Interviewer: The target is a YgjP-like metallopeptidase domain-containing protein from Actinomycetes.

Target sequence: MAEESVEVRRSKRRTRTVTAYRDGDTIVVLIPARMTKKEEAHWVAEMQSRLLRSETRRRSPARESDAALLERCGELTARYLRGGPSPRSIRWVPPMRTRWASCTPVDRTIRVSERLRDVPSWVLDYVIVHELAHLQEAGHGPEFWALVRKYPRTDRAIGYLEGLSAAAGWSMEED

Starting binder sequence: MKLSKEELKEEIFDEVEDFSLKIEPVFEKWRDSIEKEFKEGKLSDEEYEEELDELYDFKFEFMNKKHEFIKENR

Here is the predicted structure of the unmutated complex.
Amino acid sequence: MAEESVEVRRSKRRTRTVTAYRDGDTIVVLIPARMTKKEEAHWVAEMQSRLLRSETRRRSPARESDAALLERCGELTARYLRGGPSPRSIRWVPPMRTRWASCTPVDRTIRVSERLRDVPSWVLDYVIVHELAHLQEAGHGPEFWALVRKYPRTDRAIGYLEGLSAAAGWSMEED
Amino acid sequence: MKLSKEELKEEIFDEVEDFSLKIEPVFEKWRDSIEKEFKEGKLSDEEYEEELDELYDFKFEFMNKKHEFIKENR
């Protein structure tokens, strides 16, 4: 994982407020000049955690709506699966018990679990590419993986999802 | 002495920072409201985190755009 640098700035103009912002690779945390060292440690950790969580949620525009998911399908098909079919629909659904997503190829429909709303965009992109490949190839044979691996971050995204399911205690199955 | 374009831009940036500082207590009121509801048992753990996520998404959008404006125009 990449190291994040944190810069703490104390200000006499602040009496109680704490905030943060991103400046390149640095998270800048702004605190009152009179804050104790214990309070500083708490708020620096809190601001760093909250900013990183917020950035994770924003990294995937597709999480905004079903229409945004469909738009992303078009972008990924054009980039990685040139000439591949489009789904008739793709939509966010409530958490699926054992799957991150599913494709019904006969109907050309794709469902994406809301559990993926908070993952980085490159993880969500992998899931979308995976389901788009099912519009062409059933199962998980060599032809299927040849399609999916046109997305360069496939193996890293698989590792991310395995880590997420293990941390959450979820028993996830491959679609 | 005439004020340069750069000196006038810095006055604008100072005013933007002053305005930002006036807004920050409103974000604190919002956080205080969420904390009160949670302490009173009106929010589940999940609801509490969702409320904080909404607050911080809004707050950081403001703070990041302010910083970008100043950085990009300096």

Designer: All structures and binding effects here are predicted, not measured.

Interviewer: The first candidate is E24L/E49R/L52N. Binder E24 forms a salt bridge with target R14 and touches T17 and T19, while E49 pairs with target R50 and L52 rests against it. What happens?

Designer: It is far inferior by the score, so the start remains the running best. L24 cannot form the salt bridge, N52 only grazes target R50, and R49 sits beside the like-charged target R53. Removing acids from an arginine-rich surface probably hurts.

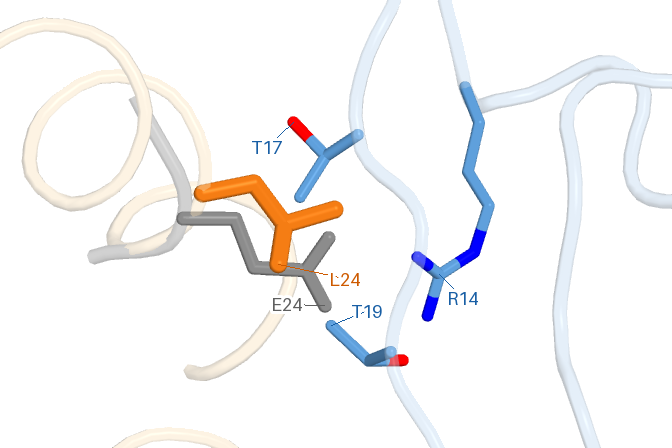
E24L near target R14, T17 and T19, with the old side chain gray, the new one orange and target residues blue. The close-ups each come from a single predicted structure, whose polar contacts are dashed; a bond that most other predictions lack is treated as absent in the text.

Interviewer: What about K2N/E61A? Binder K2 has no lasting contact, and E61 pairs with target R58.

Designer: The score is essentially unchanged, and neither is kept. N2 stays clear and A61 scarcely reaches target R58, so that salt bridge seems dispensable.

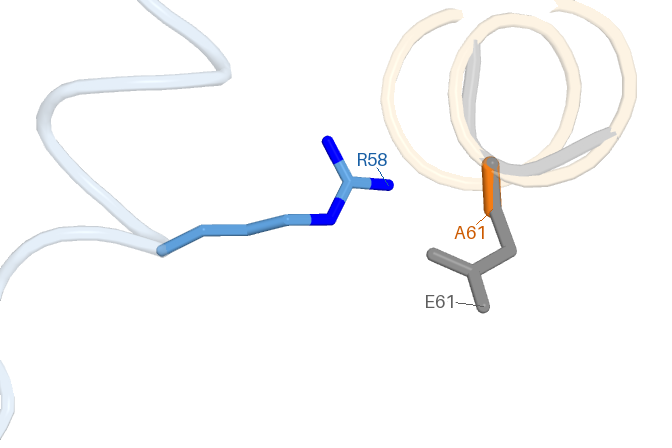
E61A near target R58.

Interviewer: And E28L/E61A, where binder E28 lies against target T17?

Designer: Again, predicted affinity hardly moves, and the start stands. L28 leans on target R16 instead, and A61 makes no lasting contact. Position 28 apparently tolerates a nonpolar side chain.

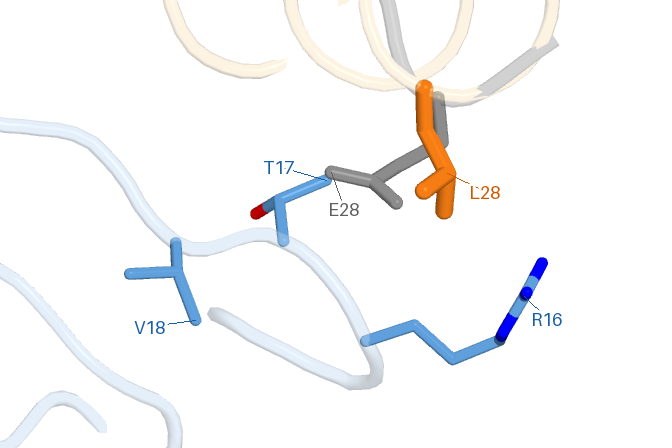
E28L near target R16, T17 and V18.

Interviewer: E24L/R31K changes the binder's partner for target R14 and an arginine close to the like-charged target R50.

Designer: That pair is expected to reduce affinity and is dropped. L24 still touches target T17 and T19 but loses the salt bridge and the hydrogen bond to T17, while K31 brushes target W43. The lost polar contacts are a plausible cause, though not an isolated one.

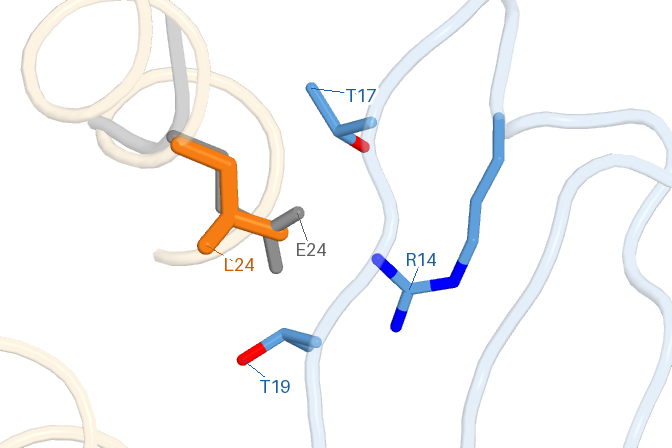
E24L near target R14, T17 and T19.

Interviewer: Next is L52N/D53E/N64Y. Binder L52 touches target R50, D53 pairs with target R50, R53 and R57, and N64 touches target Y21 and hydrogen-bonds to the R22 backbone.

Designer: It is far inferior by the score. No reliable binding arrangement emerges, so there are no new contacts to explain why.

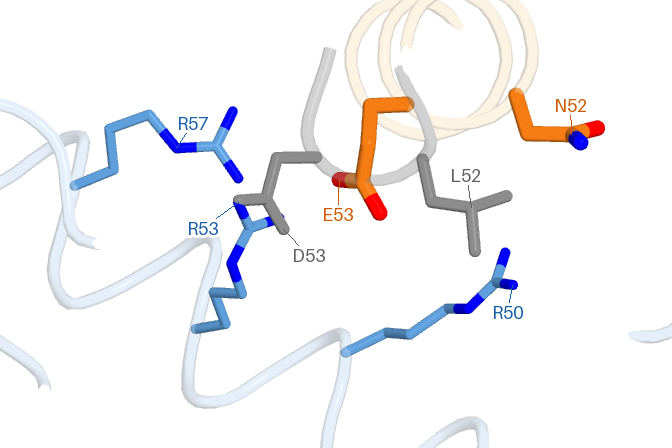
D53E and L52N near target R50, R53 and R57.

Interviewer: How does N64Y fare in F60L/N64Y? Binder F60 nestles among target A20, M47, R50 and L51.

Designer: A large drop in affinity is predicted. Y64 keeps the backbone hydrogen bond, but L60 touches only target Y21 and L51. Leucine probably fills this largely nonpolar site less well than an aromatic ring, although Y64 may share the blame.

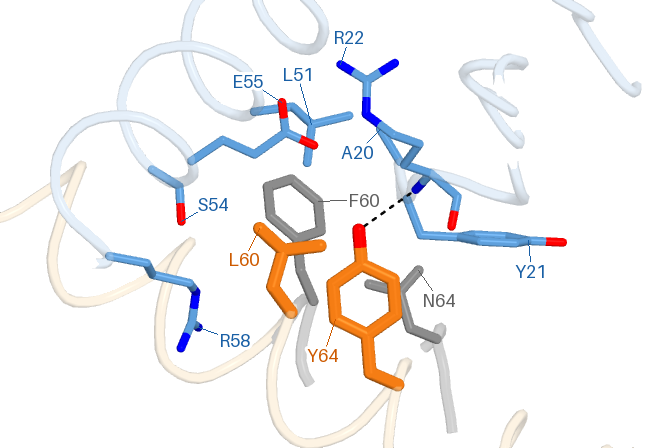
F60L and N64Y near target A20, Y21, R22 and L51.

Interviewer: L52Q/D57Y/F60D alters binder L52 and F60 again, plus D57, which hydrogen-bonds to target S54 and pairs with target R57.

Designer: This is far inferior by the score, and its placement is uncertain. Burying aspartate in the phenylalanine's site would be costly, but that is an inference from chemistry alone.

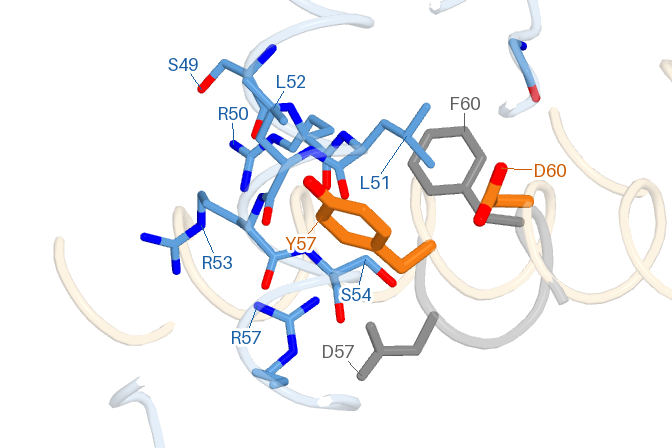
D57Y and F60D near target A20, R50, L51, S54 and R57.

Interviewer: Take Y56L/K59R. Binder Y56 covers target M47 and R50, and K59 touches target T19 and hydrogen-bonds to the V18 backbone.

Designer: Affinity is expected to fall, leaving the start as the running best. Binder R59 keeps those contacts and adds a hydrogen bond to target T19, but L56 loses target M47. The missing ring may outweigh the extra bond.

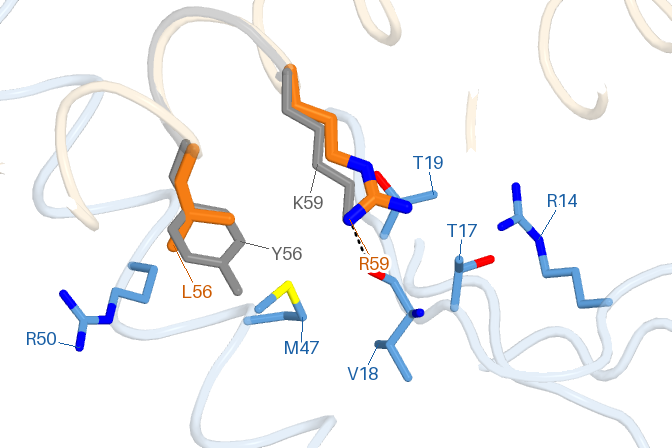
K59R and Y56L near target V18, T19, M47 and R50.

Interviewer: What of D18R/E24A/D57E? These binder acids pair with target R13, R14 and R57, respectively.

Designer: By the score it is far inferior, with no dependable pose. D18R would put positive charge beside an arginine and E24A removes an acid, so electrostatics is a reasonable suspect.

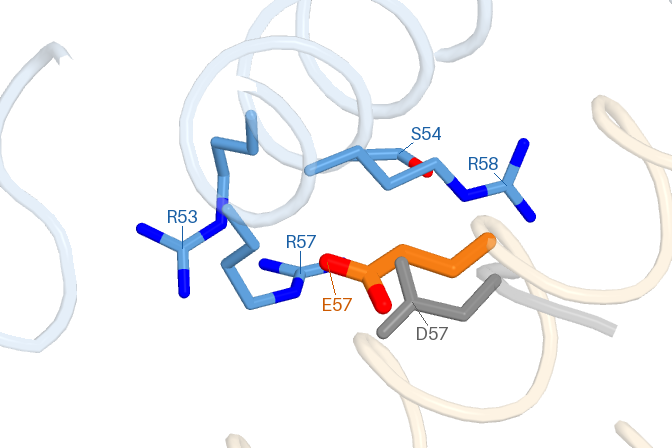
D57E near target R53, S54, R57 and R58.

Interviewer: In L21A/D57T, binder L21 starts against target R13 and R14, and D57 engages target S54 and R57.

Designer: The changes are expected to reduce affinity sharply. A21 makes no lasting contact, and T57 merely touches target S54. Binder D53 also loses its hold on target R57, though E50 pairs with it instead. Lost nonpolar and polar contacts may both count.

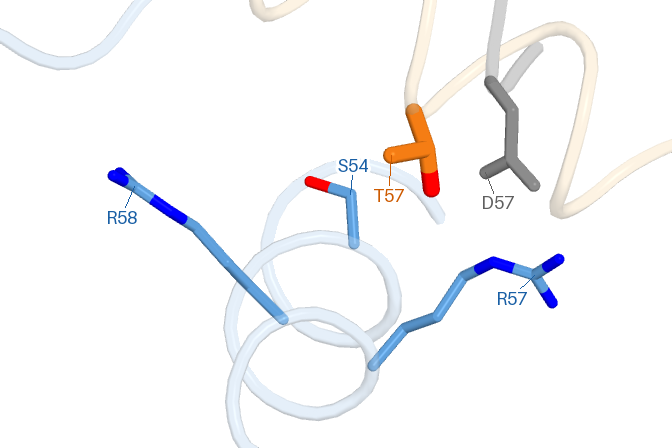
D57T near target S54, R57 and R58.

Interviewer: Then P25E/E28L, where both original binder residues touch target T17?

Designer: It is superior by the score and becomes the running best. E25 still touches target T17, L28 lies against R16, and binder E49 gains a salt bridge with target R53, although E24 loses its hydrogen bond to T17. E28L was neutral alongside E61A, which points to P25E or the combination. Replacing proline may steady the helix while keeping an acid near the target's basic loop.

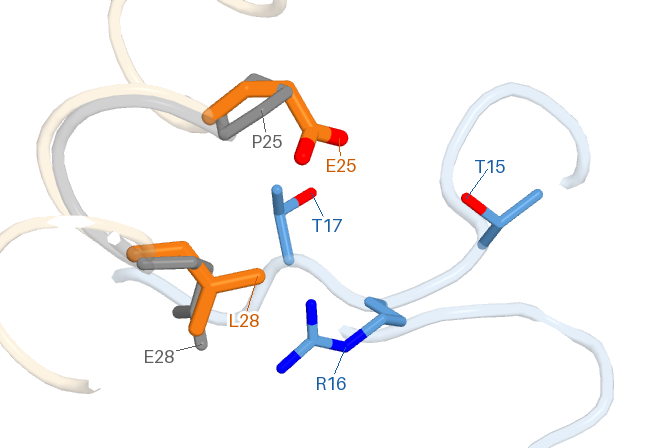
P25E and E28L near target T15, R16 and T17.

Interviewer: On that background comes E24W/L52F/E61L. Binder E24 pairs with target R14, L52 touches target R50, and E61 now only skims target R58.

Designer: The candidate is far inferior by the score and cannot be placed reliably. Lost charge or added bulk could be responsible.

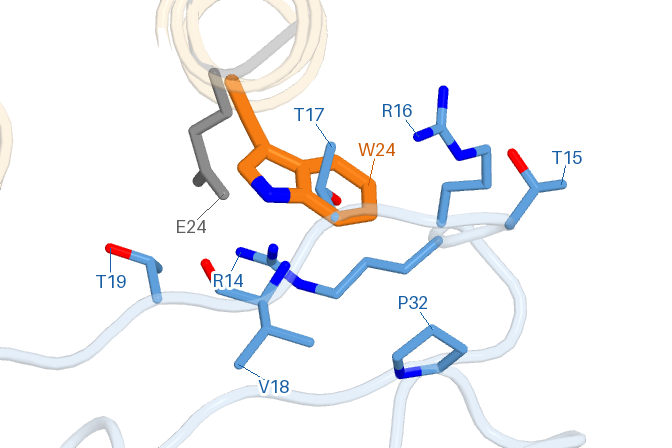
E24W near target R14, T17 and T19.

Interviewer: And E17D/E49M/D53L? Binder E17 grazes target R13, E49 pairs with target R50 and R53, and D53 with those and R57.

Designer: Expect a steep loss of affinity. D17 behaves like E17, but M49 only brushes target R53, L53 lies against it, and binder L52 loses target R50. Nonpolar contact apparently cannot replace this cluster of salt bridges.

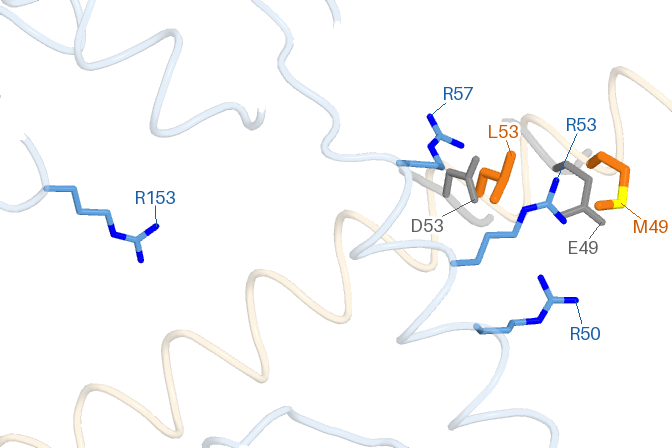
D53L and E49M near target R50, R53 and R57.

Interviewer: L21V/M63F changes the binder's leucine against target R13 and R14, and its methionine against target T19.

Designer: The score stays about level, and neither is adopted. V21 and F63 keep the same partners, suggesting some freedom in nonpolar shape at these positions.

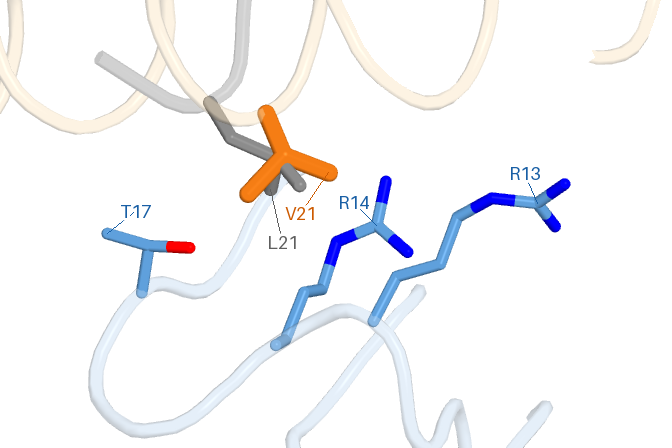
L21V near target R13, R14 and T17.

Interviewer: What about E37D/N73Y, at binder positions with no lasting target contact?

Designer: No real change in affinity is predicted, so the running best stands. The replacements do not engage the target either.

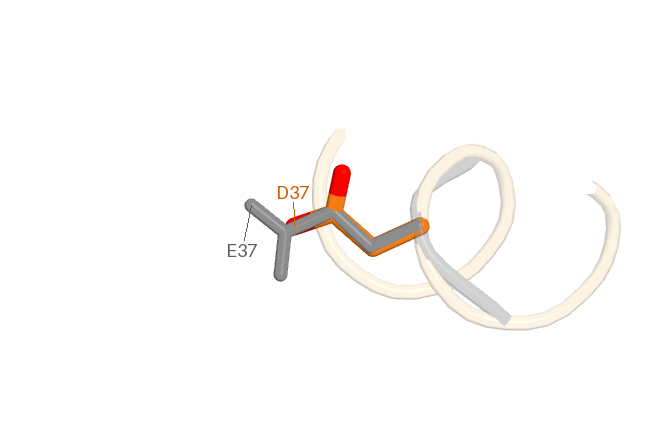
E37D, with no target residue close enough to be drawn.

Interviewer: E24K/F60E replaces the binder's acid at target R14 and its ring among target A20, M47, R50 and L51.

Designer: It proves far inferior by the score, without a trustworthy pose. Lysine would repel the arginine, and glutamate would bring charge into a nonpolar site. Either might suffice.

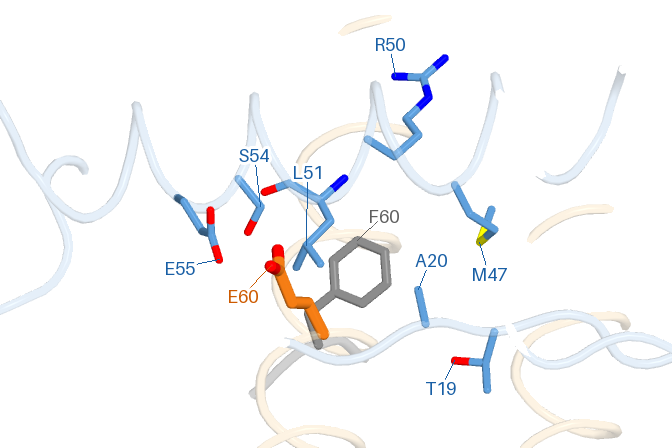
F60E near target A20, M47, R50 and L51.

Interviewer: How about L21K/F60T/M63L? Binder L21 touches target R13 and R14, F60 occupies that same site, and M63 touches target T19.

Designer: Affinity is expected to drop greatly, and the binding arrangement is unresolved. Every candidate replacing binder F60 does badly, though always with other substitutions, and here K21 could also repel the arginines.

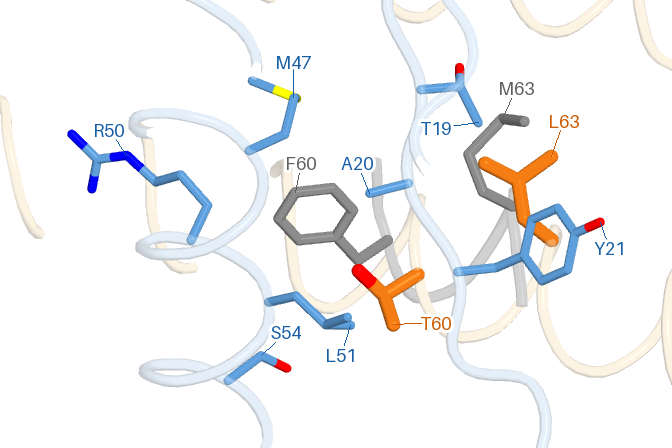
F60T and M63L near target T19, A20, M47 and L51.

Interviewer: Consider D32Q/Y48M/K59L. Binder D32 pairs with target R16, Y48 has no lasting contact, and K59 touches target T19 and hydrogen-bonds to the V18 backbone.

Designer: These are expected to enhance affinity, and all are kept. Q32 and M48 make no lasting contact, and L59 only grazes target T19. However, binder E25 now pairs with target R16, and E24 regains its hydrogen bond to target T17. Removing a positive charge near the basic loop may help, but no single substitution can be credited.

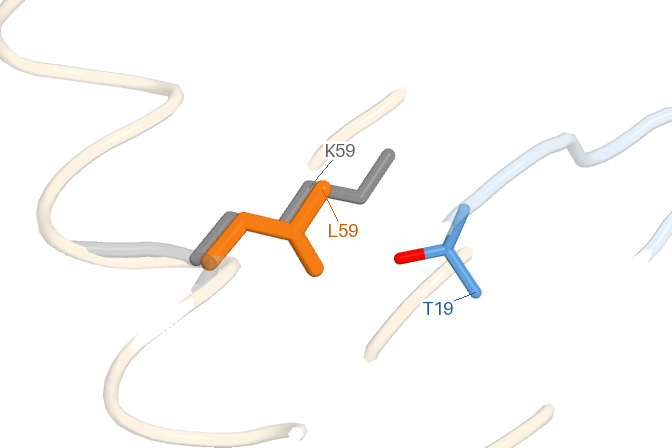
K59L near target T19.

Interviewer: Which design is best overall?

Designer: The one carrying P25E/E28L/D32Q/Y48M/K59L. It is far superior to the start by the score, and its interface is confidently predicted.

Final sequence: MKLSKEELKEEIFDEVEDFSLKIEEVFLKWRQSIEKEFKEGKLSDEEMEEELDELYDFLFEFMNKKHEFIKENR

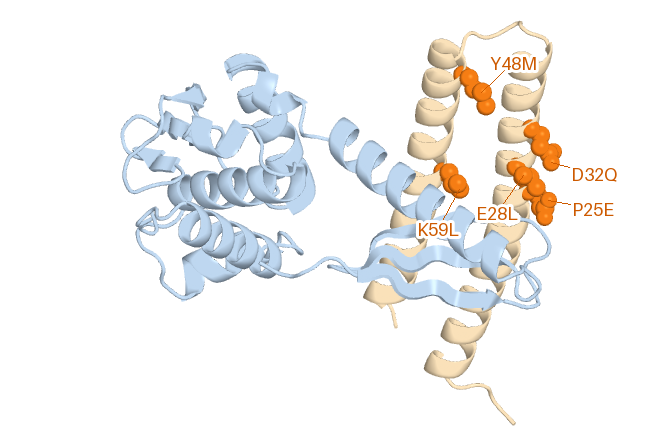
The final complex, with the target pale blue, the binder pale orange and side chains that differ from the start as orange spheres.

Interviewer: What does this target want from a binder?

Designer: The predictions favor acids facing its arginines, around an aromatic center. Binder D18, E24 and E25 meet target R13, R14 and R16, while E49, D53 and D57 serve the helix bearing target R50, R53 and R57. Binder F60 fills the site around target A20, M47 and L51, with Y56 alongside. Nonpolar side chains suit binder positions 21, 28, 52 and 63. Binder N64, H67 and K71 contact target R22 and D23, though their importance is not isolated.

Since substitutions come in groups, individual roles remain inferences. The predictions argue against adding positive charge beside the target's arginines, trading the acids at binder 24, 49, 53 and 57 for uncharged residues, or replacing the rings at 56 and 60 with smaller or charged side chains.